Q: The target is the iron complex transport system substrate-binding protein from Bacteria, possibly one domain of it: MKIEKYAFGRMTVSGSTFTSDVVIFPERIRSPWWREEGHLLQLKDIEDILEYRPEALVIGTGYYGQMRVDPEVIEKLRDLNIDYYIQDSRKGMDIYNSLDTERKVGAFHLTC
The starting nanobody, numbered straight along its chain, is: EVQLVESGGGLVQAGGSLRLSCVASGISASILNVAWYRQPPGNERDWVATILRRNTGYADSVKGRFTVSRDNAKNTLYLQMNSLEPEDTATYYCWDVHRNIWGQGTLVTVSS

Co-folded model of the target and the binder:
């Protein structure tokens, strides 16, 4: 999977365009990606990601970086020895595309 | 506190080479996750290359011409730029991914 474009509220991944938040797995894309708190990422929001057990996880916090990440999420990723990167979704795209591993996941908030 | 300082920019003829350096000062820990960006005159910063703990990545426009490397003993990131083209003219910045800090930039001018 490669992120080809990102603009506010719109992302193109491997030829498909999404206008809702996305989780990019190696072989599939989940969209919409719903969170109980729109600007707070919690452990319950990434259960499928944790079950997949990626080598690397990119968390895109929105075009303006307004989504916060619950410290429990960070602690869990650390406990599972997952390389993680938390960036606004523009820089998150660049980091995601930098990752050479087949076992990468990107979870992106596309708006604010 | 922690600062990144780029150096090695200058004027070079098309087809030439330059090596940029990015040195972290005021830190005792090594630089692990760093990226190079460039800002052409009158344009936004564009991603160039990334060196992460386990991964490297390159923008399509520089693949095969640019190489990132790291010297952990010197807390220094390098960008080797070969086969330079006028389109490579820009101010080059290094960015520490996790600290979210930028250097001041170093100007590269490629003349035809």
């Amino acid at each position: 999977m490669k992120i080809e474009k990102y603009a506010f509220g719109r992302m193109t991944v491997s030829g498909s365009t999404f206008t809702s938040d996305v989780v990019i797995f190696p072989e599939r894309i989940r969209s919409p990606w719903w969170r109980e708190e729109g600007h707070l990422l919690q452990l319950k929001d990434i259960e499928d990601i944790l079950e997949y057990r990626p080598e690397a996880l990119v968390i895109g916090t929105g075009y303006y970086g307004q989504m916060r990440v619950d410290p429990e999420v960070i602690e869990k990723l650390r406990d599972l020895n997952i390389d993680y990167y938390i960036q606004d979704s523009r820089k998150g795209m660049d980091i995601y595309n930098s990752l050479d591993t087949e076992r990468k996941v990107g979870a992106f908030h596309l708006t604010c | 506190e922690v600062q990144l300082v780029e150096s090695g920019g200058g004027l070079v003829q098309a087809g030439g080479s330059l090596r940029l350096s990015c040195v972290a000062s005021g830190i005792s820990a090594s630089i692990l996750n760093v990226a190079w960006y460039r800002q052409p005159p009158g344009n936004e910063r564009d991603w160039v290359a990334t060196i992460l703990r386990r991964n490297t990545g390159y923008a399509d426009s520089v693949k095969g011409r640019f190489t990132v490397s790291r010297d952990n003993a010197k807390n220094t990131l390098y960008l080797q730029m070969n086969s330079l083209e006028p389109e490579d003219t820009a101010t080059y910045y290094c960015w520490d991914v996790h600290r979210n800090i930028w250097g001041q930039g170093t100007l590269v001018t490629v003349s035809s």
All structures and binding changes here are computed, not measured: each outcome reflects how a structure prediction model rates that variant's interface. Each round builds on the best design so far. The first pairs Arg53Asp with Val97Phe. Arg53, in CDR2, only grazes the target's Asp83; Val97, in CDR3, lies against Gln87 and Ile95 and bonds to Gln87 through its backbone. Would this variant lose grip on the target?

A: Yes, its grip is predicted to loosen, and by a lot. The start stays best. The model finds no placement it trusts, so there are no new contacts to read. A likely reason is that Asp53 puts a negative charge near the negative Asp83, while Phe97 is much bulkier than valine; the two effects can't be separated.

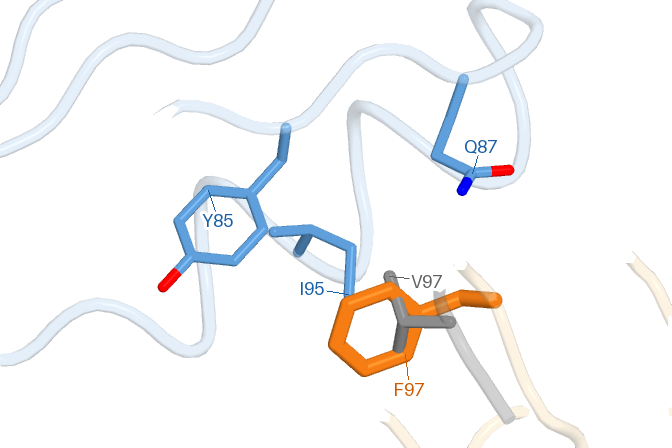
Val97Phe laid onto the earlier design's pose, with the old side chain gray, the new one orange, and the target's Tyr85, Gln87 and Ile95 blue. In every panel, a dashed line is a polar contact in that particular model; a bond that most other predictions lack is treated as absent in the text.

Q: Next is Thr50Pro. Thr50, in CDR2, hydrogen-bonds to the target's Ser98 and rests against it. What happens to binding with this substitution?

A: It is predicted to get much weaker, so the start is kept. Again no reliable pose emerges. Proline has no hydroxyl to offer Ser98 and stiffens the backbone, either of which could plausibly do the damage.

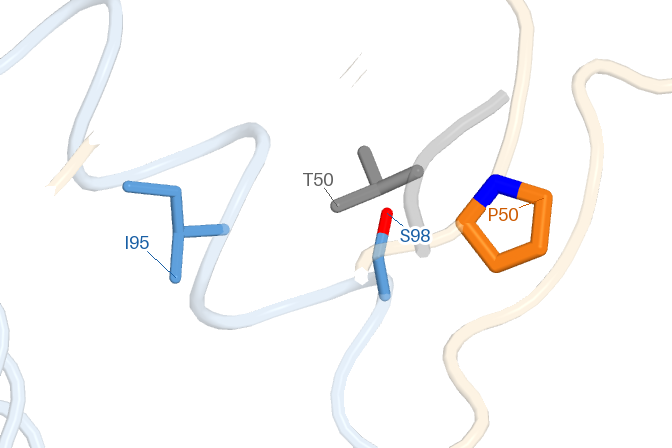
Thr50Pro beside the target's Ile95 and Ser98.

Q: Now Thr50Val with Asn100Tyr. Thr50 has the same bond to Ser98, and the binder's Asn100, in CDR3, lightly meets the target's Lys91. Does predicted binding rise?

A: No, it falls sharply, and the start remains best. The model can't place the variant with confidence. Valine matches threonine's size but lacks its hydroxyl, which may matter here, though the large Tyr100 could equally be to blame.

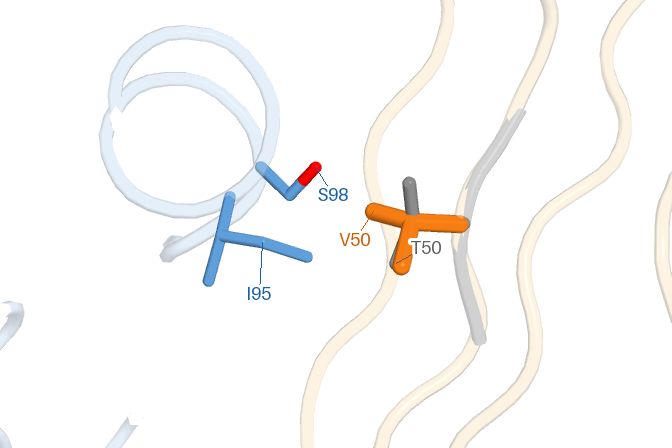
Thr50Val laid onto the earlier design's pose, near the target's Ile95 and Ser98.

Q: This round combines Leu52Gly and Arg54Pro, both in CDR2. Leu52 nestles against the target's Tyr85, Ile95 and Leu99; Arg54 forms a salt bridge with Asp83. Is the variant worth synthesizing for tighter binding?

A: Probably not: binding is predicted to be far worse, and the start is kept. No dependable pose is left. Glycine removes the greasy side chain and proline removes the positive charge, so a loss on both counts is a fair inference.

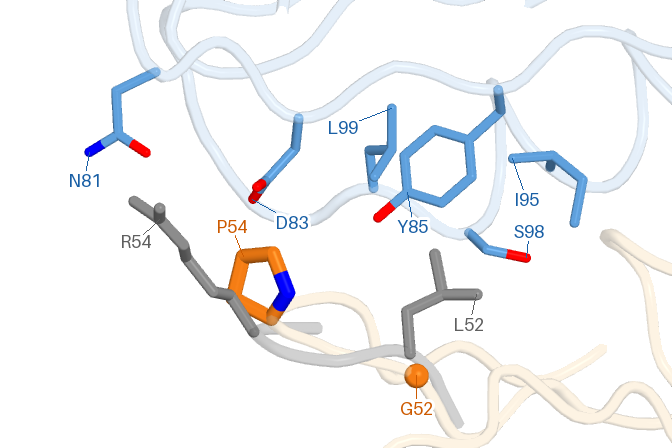
Leu52Gly and Arg54Pro laid onto the earlier design's pose, with the target's Asn81, Asp83, Tyr85, Ile95, Ser98 and Leu99.

Q: Three substitutions come together: Leu52Trp, Gly57Gln and His98Trp. Leu52 has the contacts just described, Gly57 only brushes Ser98, and His98, in CDR3, sits against Tyr85. Is predicted binding worse or better?

A: Much worse, and the start holds its place. The interface is no longer resolved with any confidence. All three new side chains are larger than the old ones, so crowding is a reasonable guess, but no single one can be blamed.

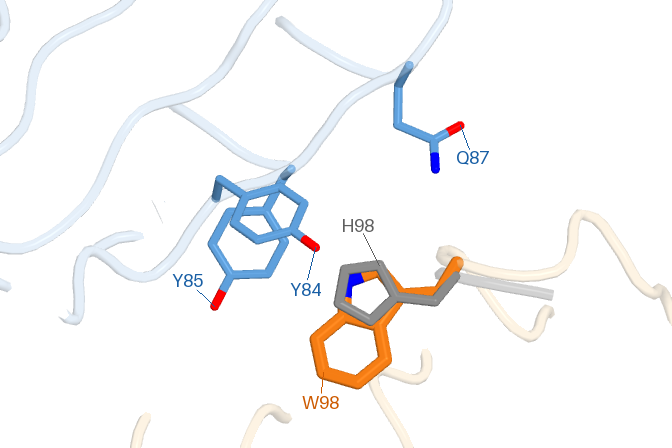
His98Trp laid onto the earlier design's pose, with the target's Tyr84, Tyr85 and Gln87.

Q: Next, Thr50Ser with Asn55Ile. Thr50 bonds to and touches Ser98. Asn55, in CDR2, touches Leu99, and its side chain bonds to the backbone of the target's Asp100. How would you classify the variant?

A: As affinity-reducing, by prediction, though the loss is plain rather than drastic. The start stays best. Ser50 keeps the bond to Ser98. Ile55 touches Leu99 and Asp100 but, being nonpolar, can't replace asparagine's side-chain bond, which may explain part of the loss. Arg54's salt bridge with Asp83 also disappears, while Asn33 gains a bond to Tyr85.

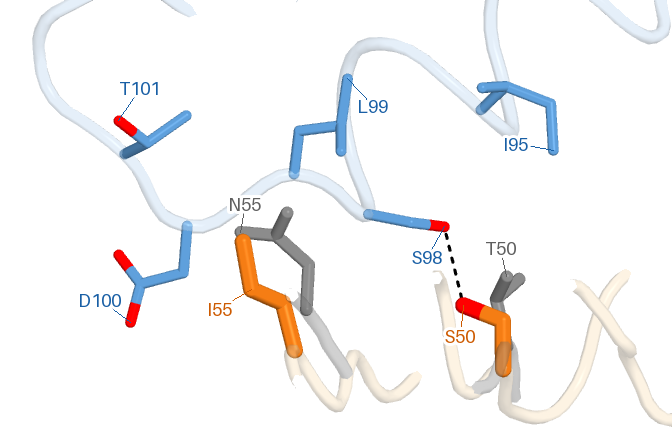
Thr50Ser and Asn55Ile, with the target's Ile95, Ser98, Leu99, Asp100 and Thr101.

Q: Asn55Ser is tried alone, replacing that same contact with Leu99 and bond to Asp100's backbone. Would the variant lose grip?

A: No, its grip is predicted to tighten, and Asn55Ser is carried forward. Ser55 keeps the bond and now touches Asp100 as well as Leu99. Thr56's backbone also gains a bond to Asp100. Against that, Trp47 loses Ser98, and Lys63 comes near the target's like-charged Lys2. A smaller side chain that is still polar seems to fit this loop better.

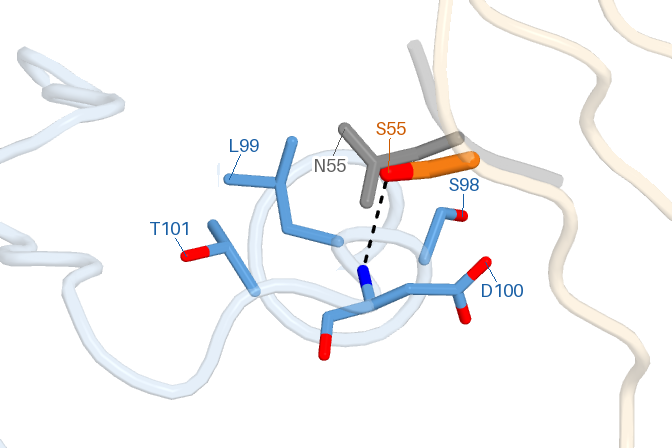
Asn55Ser, with the target's Ser98, Leu99, Asp100 and Thr101.

Q: On that design, Thr56Ile. Thr56, in CDR2, bonds to Asp100 through its backbone. What happens to binding?

A: Nothing much; it is predicted to be roughly unchanged, so the Ser55 design stays best. Ile56 only skims Ser98 and Asp100, and the backbone bond goes, but so does the approach of Lys63 to Lys2. Those two changes may offset each other.

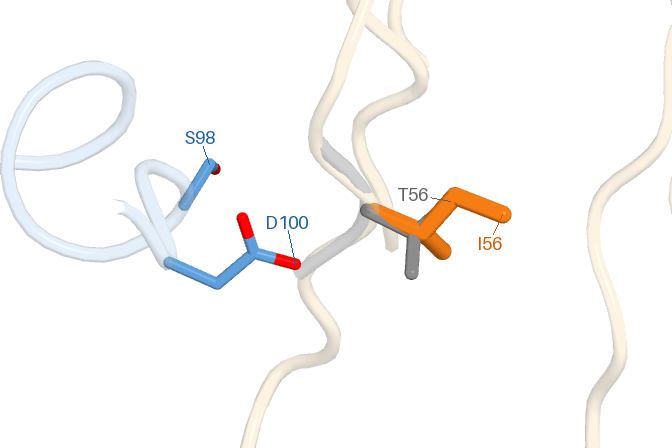
Thr56Ile, with the target's Ser98 and Asp100.

Q: Val97Thr is now paired with His98Arg. Val97 touches Gln87 and Ile95, with its backbone bonded to Gln87; His98 rests on Tyr85. Does predicted binding rise?

A: No, it drops steeply, and the Ser55 design is kept. The model offers no credible pose. Threonine is more polar than valine, which may suit the spot beside Ile95 poorly, but this round can't say which substitution matters.

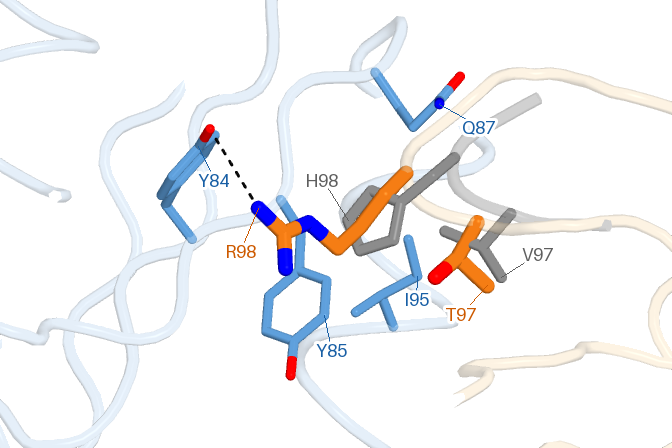
Val97Thr and His98Arg, with the target's Tyr84, Tyr85, Gln87 and Ile95.

Q: Here Val97Thr stands alone, with the same valine contacts at stake. Is it worth synthesizing for tighter binding?

A: No, it probably binds far worse, according to the prediction. The best design is unchanged. The pose is lost here too, so this substitution is enough by itself to cause the collapse. The two side chains are close in size, which points to polarity as the likely problem.

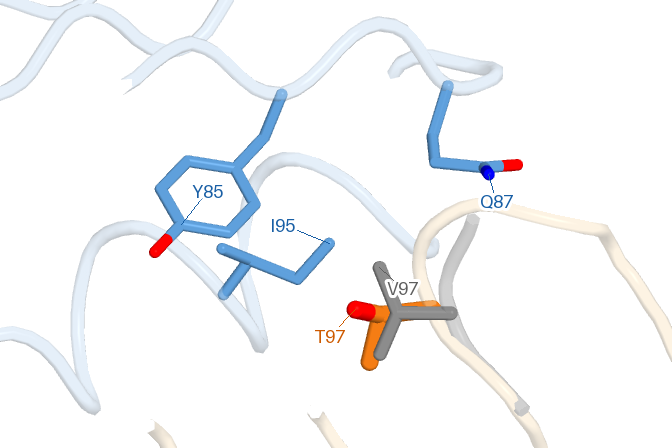
Val97Thr, with the target's Tyr85, Gln87 and Ile95.

Q: Next, Thr56Asp with Val97Ile. Thr56's backbone bonds to Asp100, and Val97 has its usual contacts with Gln87 and Ile95. Is predicted binding worse or better?

A: Far worse, so the Ser55 design remains. Ile97 keeps every contact valine had. Asp56 merely grazes Ser98, Tyr37 no longer touches Asp94, Leu52 leaves Ile95, and Ser55's bond shifts from Asp100's backbone to Ser98's. A negative charge near Asp100 may be unwelcome, but the contacts don't fully explain so large a drop.

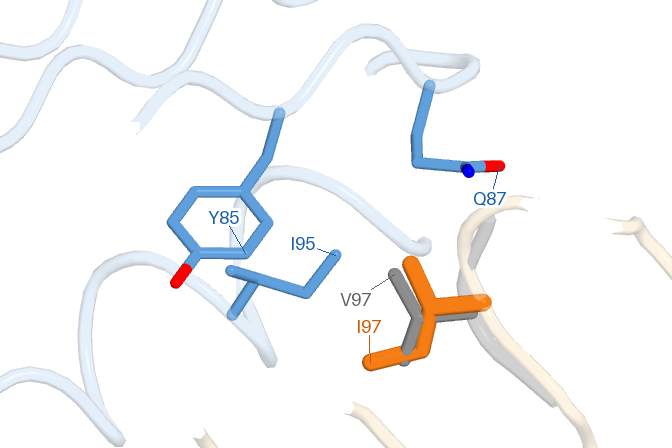
Val97Ile, with the target's Tyr85, Gln87 and Ile95.

Q: Three more together: Ala29Val, Ser55Asn and Thr56Lys. Ala29, in CDR1, has no lasting contact. Ser55 touches Leu99 and Asp100 and bonds to the latter's backbone, and Thr56's backbone bonds to Asp100. How would you classify this one?

A: Affinity-reducing, with a large predicted loss; the best design stays put. Asn55 keeps its bond but no longer rests on Asp100, Lys56 makes only slight contact, and Leu52 leaves Ile95. Returning to asparagine probably costs something, since the reverse change helped alone, but the contacts don't account for the full size of the loss.

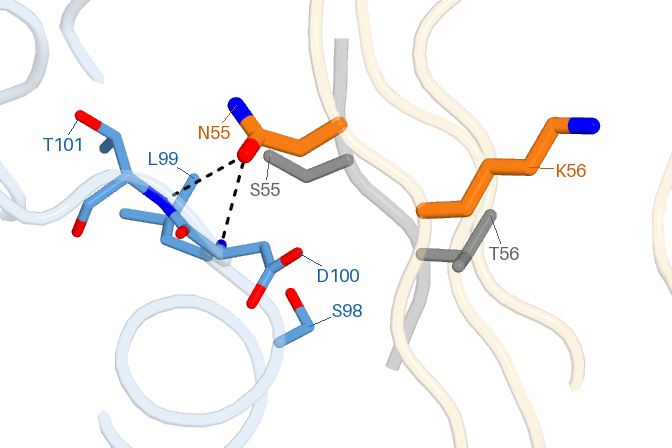
Ser55Asn and Thr56Lys, with the target's Ser98, Leu99, Asp100 and Thr101.

Q: Now Asn33Asp with Ser55Gly. Asn33, in CDR1, lightly meets Tyr85; Ser55 has the contacts just given. Would the variant lose grip?

A: No, its grip is predicted to tighten, and both substitutions are carried forward. Asp33 still only grazes Tyr85, and Gly55 hardly meets Ser98 and Asp100. Nearby, Leu52 gains Ser98 but gives up Tyr85, while Arg54 adds a salt bridge with the target's Glu55 and a backbone-to-backbone bond with Asp100. Thr50's bond to Ser98 and Tyr37's contact with Asp94 are lost. Having no side chain at 55 may let the loop settle closer, though Asp33's share is unknown.

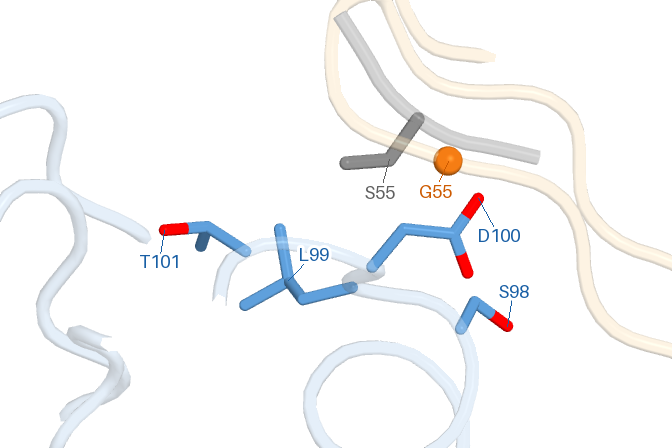
Ser55Gly, with the target's Ser98, Leu99, Asp100 and Thr101.

Q: From there, Arg54Ala with Thr56Tyr. Arg54 has salt bridges with Glu55 and Asp83 and a backbone bond with Asp100; Thr56 shares a backbone bond with Ser98. What happens to binding?

A: It is predicted to get weaker, so the Asp33, Gly55 design stays best. Both backbone bonds survive, but Ala54 has no charge for the two acids. That loss is the likelier reason, though Tyr56 may contribute.

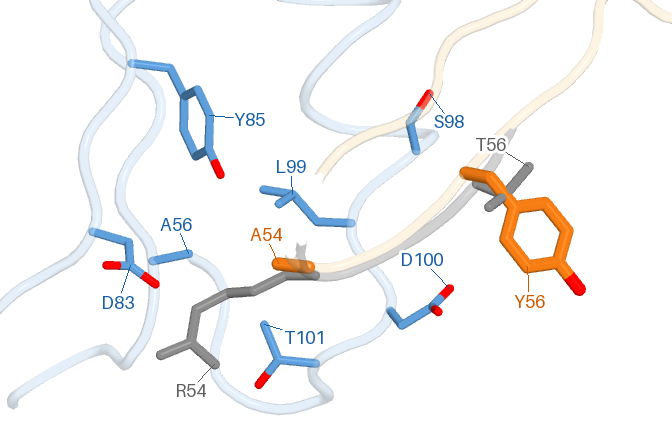
Arg54Ala and Thr56Tyr, with the target's Ala56, Asp83, Tyr85, Ser98, Leu99, Asp100 and Thr101.

Q: The next three are Arg54Leu, Thr56Ile and His98Arg. Arg54 and Thr56 have the contacts just listed, and His98 rests on Tyr85. Does predicted binding rise?

A: Yes, it rises, and all three are carried forward. Leu54 loses the salt bridges but touches Glu55 and keeps its backbone bond. Ile56 adds a backbone bond to Asp100. Arg98 forms a salt bridge with Asp83 and bonds to Tyr85 and to Tyr84's backbone. Arg53 also pairs with Asp83. Positive charge moving next to Asp83 is a plausible cause, but the three can't be separated.

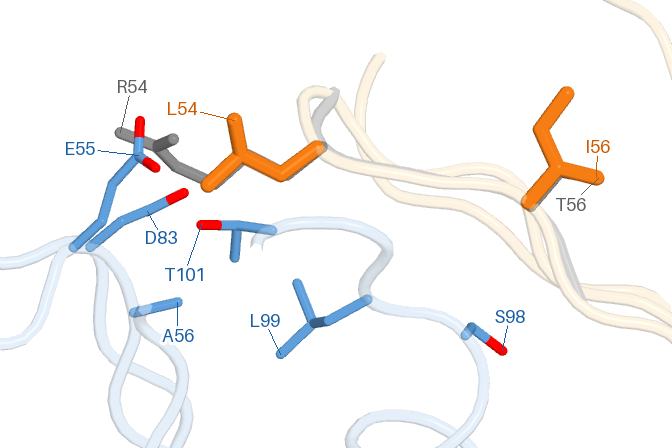
Arg54Leu and Thr56Ile, with the target's Glu55, Ala56, Asp83, Ser98, Leu99 and Thr101.

Q: On this design, Thr50Asp, Arg53Tyr and Gly55Asp. Thr50 touches Ser98, Arg53 has its salt bridge with Asp83, and Gly55 grazes Ser98 and Asp100. Is the variant worth synthesizing for tighter binding?

A: No, it probably binds far worse, by prediction, and the best design is kept. No convincing pose remains. The set removes a positive charge and adds two negative ones near an acidic surface, so repulsion is a fair inference for the group.

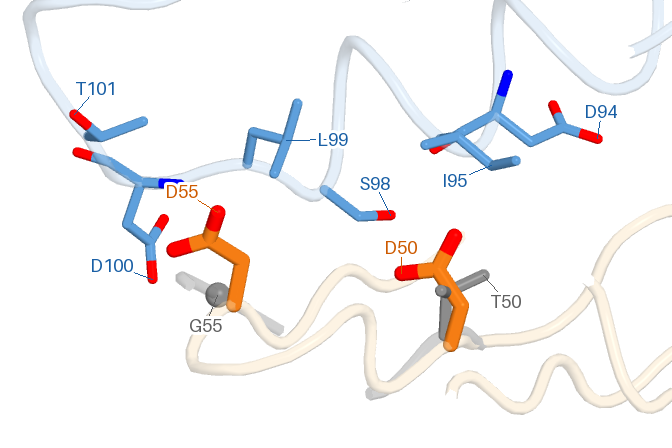
Thr50Asp and Gly55Asp laid onto the earlier design's pose, with the target's Asp94, Ile95, Ser98, Leu99, Asp100 and Thr101.

Q: Now Leu54Arg with Ile56Lys. Leu54 touches Glu55 and shares a backbone bond with Asp100; Ile56 has backbone bonds with Ser98 and Asp100. Is predicted binding worse or better?

A: Worse, so Leu54 and Ile56 stay. Arg54 regains salt bridges with Glu55 and Asp83, yet Lys56 loses the backbone bond to Asp100. With Arg53 and Arg98 already at Asp83, another positive charge there may add little.

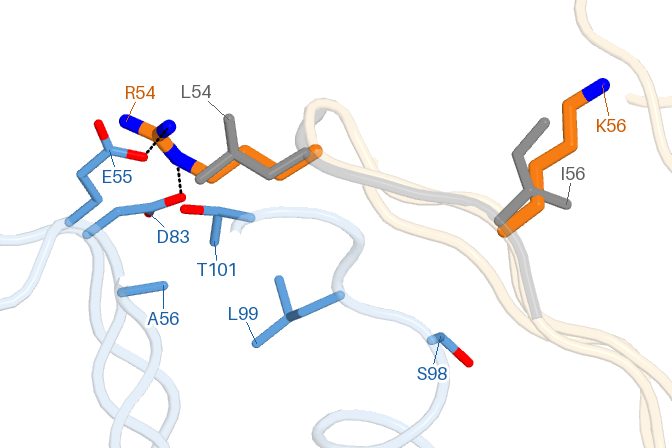
Leu54Arg and Ile56Lys, with the target's Glu55, Ala56, Asp83, Ser98, Leu99 and Thr101.

Q: Next, Gly57His with Trp95Ile. Gly57 barely meets Ser98, while Trp95, in CDR3, covers Gln87, Lys91 and Ile95. How would you classify the variant?

A: Affinity-reducing, by prediction; the best design is unchanged. His57 gains contact with Ser98 and Asp100 and a bond to Asp100, but Ile95 of the binder has no lasting contact, and Ile56 loses both backbone bonds. Losing tryptophan's broad aromatic surface probably outweighs what histidine adds.

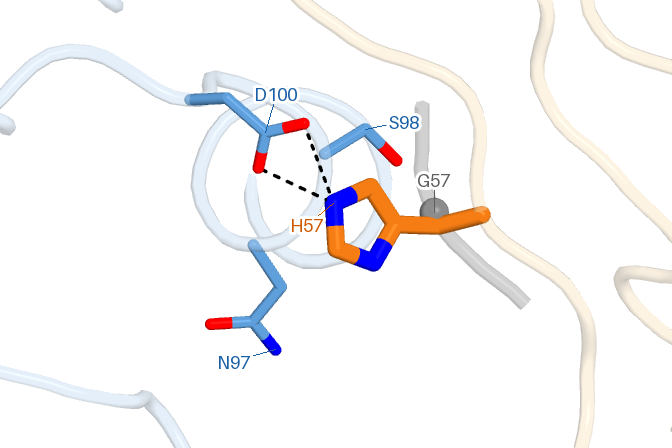
Gly57His, with the target's Asn97, Ser98 and Asp100.

Q: Then Leu52Phe alone. Leu52 touches Tyr85, Ser98 and Leu99. Would the variant lose grip?

A: Yes, its grip is predicted to loosen greatly, and Leu52 stays. Phe52 keeps all three contacts and adds Ile95, while Asp33 and Thr50 gain bonds to Tyr85 and Ser98. Ile56, however, loses both backbone bonds. The larger ring may push the loop out of place, though the contacts alone don't explain so big a drop.

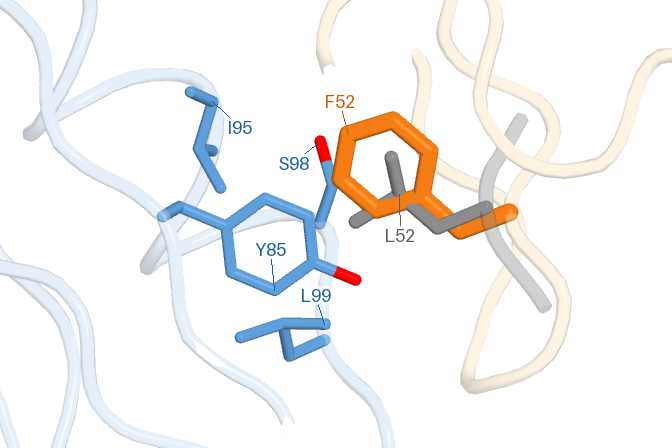
Leu52Phe, with the target's Tyr85, Ile95, Ser98 and Leu99.

Q: Which design stands as the overall best?

A: The one that introduced Leu54, Ile56 and Arg98. It differs from the start by Asn33Asp, Arg54Leu, Asn55Gly, Thr56Ile and His98Arg, and is predicted to bind far better than the start: EVQLVESGGGLVQAGGSLRLSCVASGISASILDVAWYRQPPGNERDWVATILRLGIGYADSVKGRFTVSRDNAKNTLYLQMNSLEPEDTATYYCWDVRRNIWGQGTLVTVSS

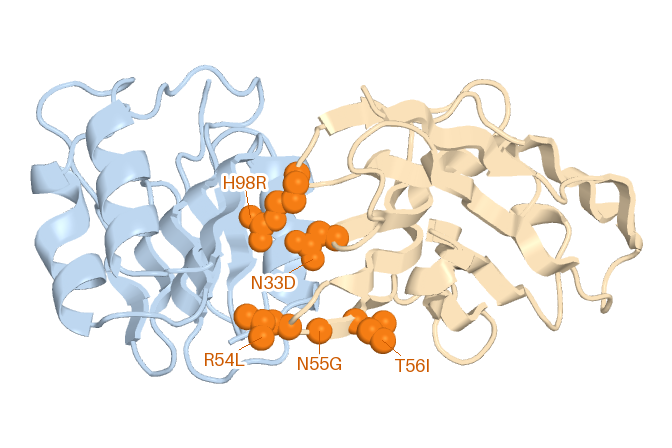
The whole final complex, target pale blue and binder pale orange, with the side chains that differ from the start as orange spheres.

Q: What, then, does this target want from a binder?

A: The predictions favor a greasy core with positive charge beside it. Position 52 wants leucine: phenylalanine fails alone, and glycine and tryptophan fail in combinations. Position 97 wants valine: threonine fails alone, while phenylalanine and isoleucine fail only in company. Trp95 offers broad aromatic contact, and its one replacement, made alongside another substitution, does worse.

Near the target's Asp83, arginines at 53 and 98 look useful, though neither was isolated. Position 54 does best as leucine once Arg98 is present, but that too rests on combined changes.

Position 55 wants little bulk: serine beats asparagine on its own, and glycine does better still alongside Asp33. Position 56 tolerates isoleucine, while aspartate, lysine and tyrosine appear only in losing sets. Position 50 favors threonine; proline fails alone.

What to avoid is extra bulk at 52, polarity at 97, and probably new negative charge in CDR2 facing Asp83, Asp94 and Asp100. Nor is a longer list of contacts a guarantee: Phe52 gains some and is still predicted to bind far worse.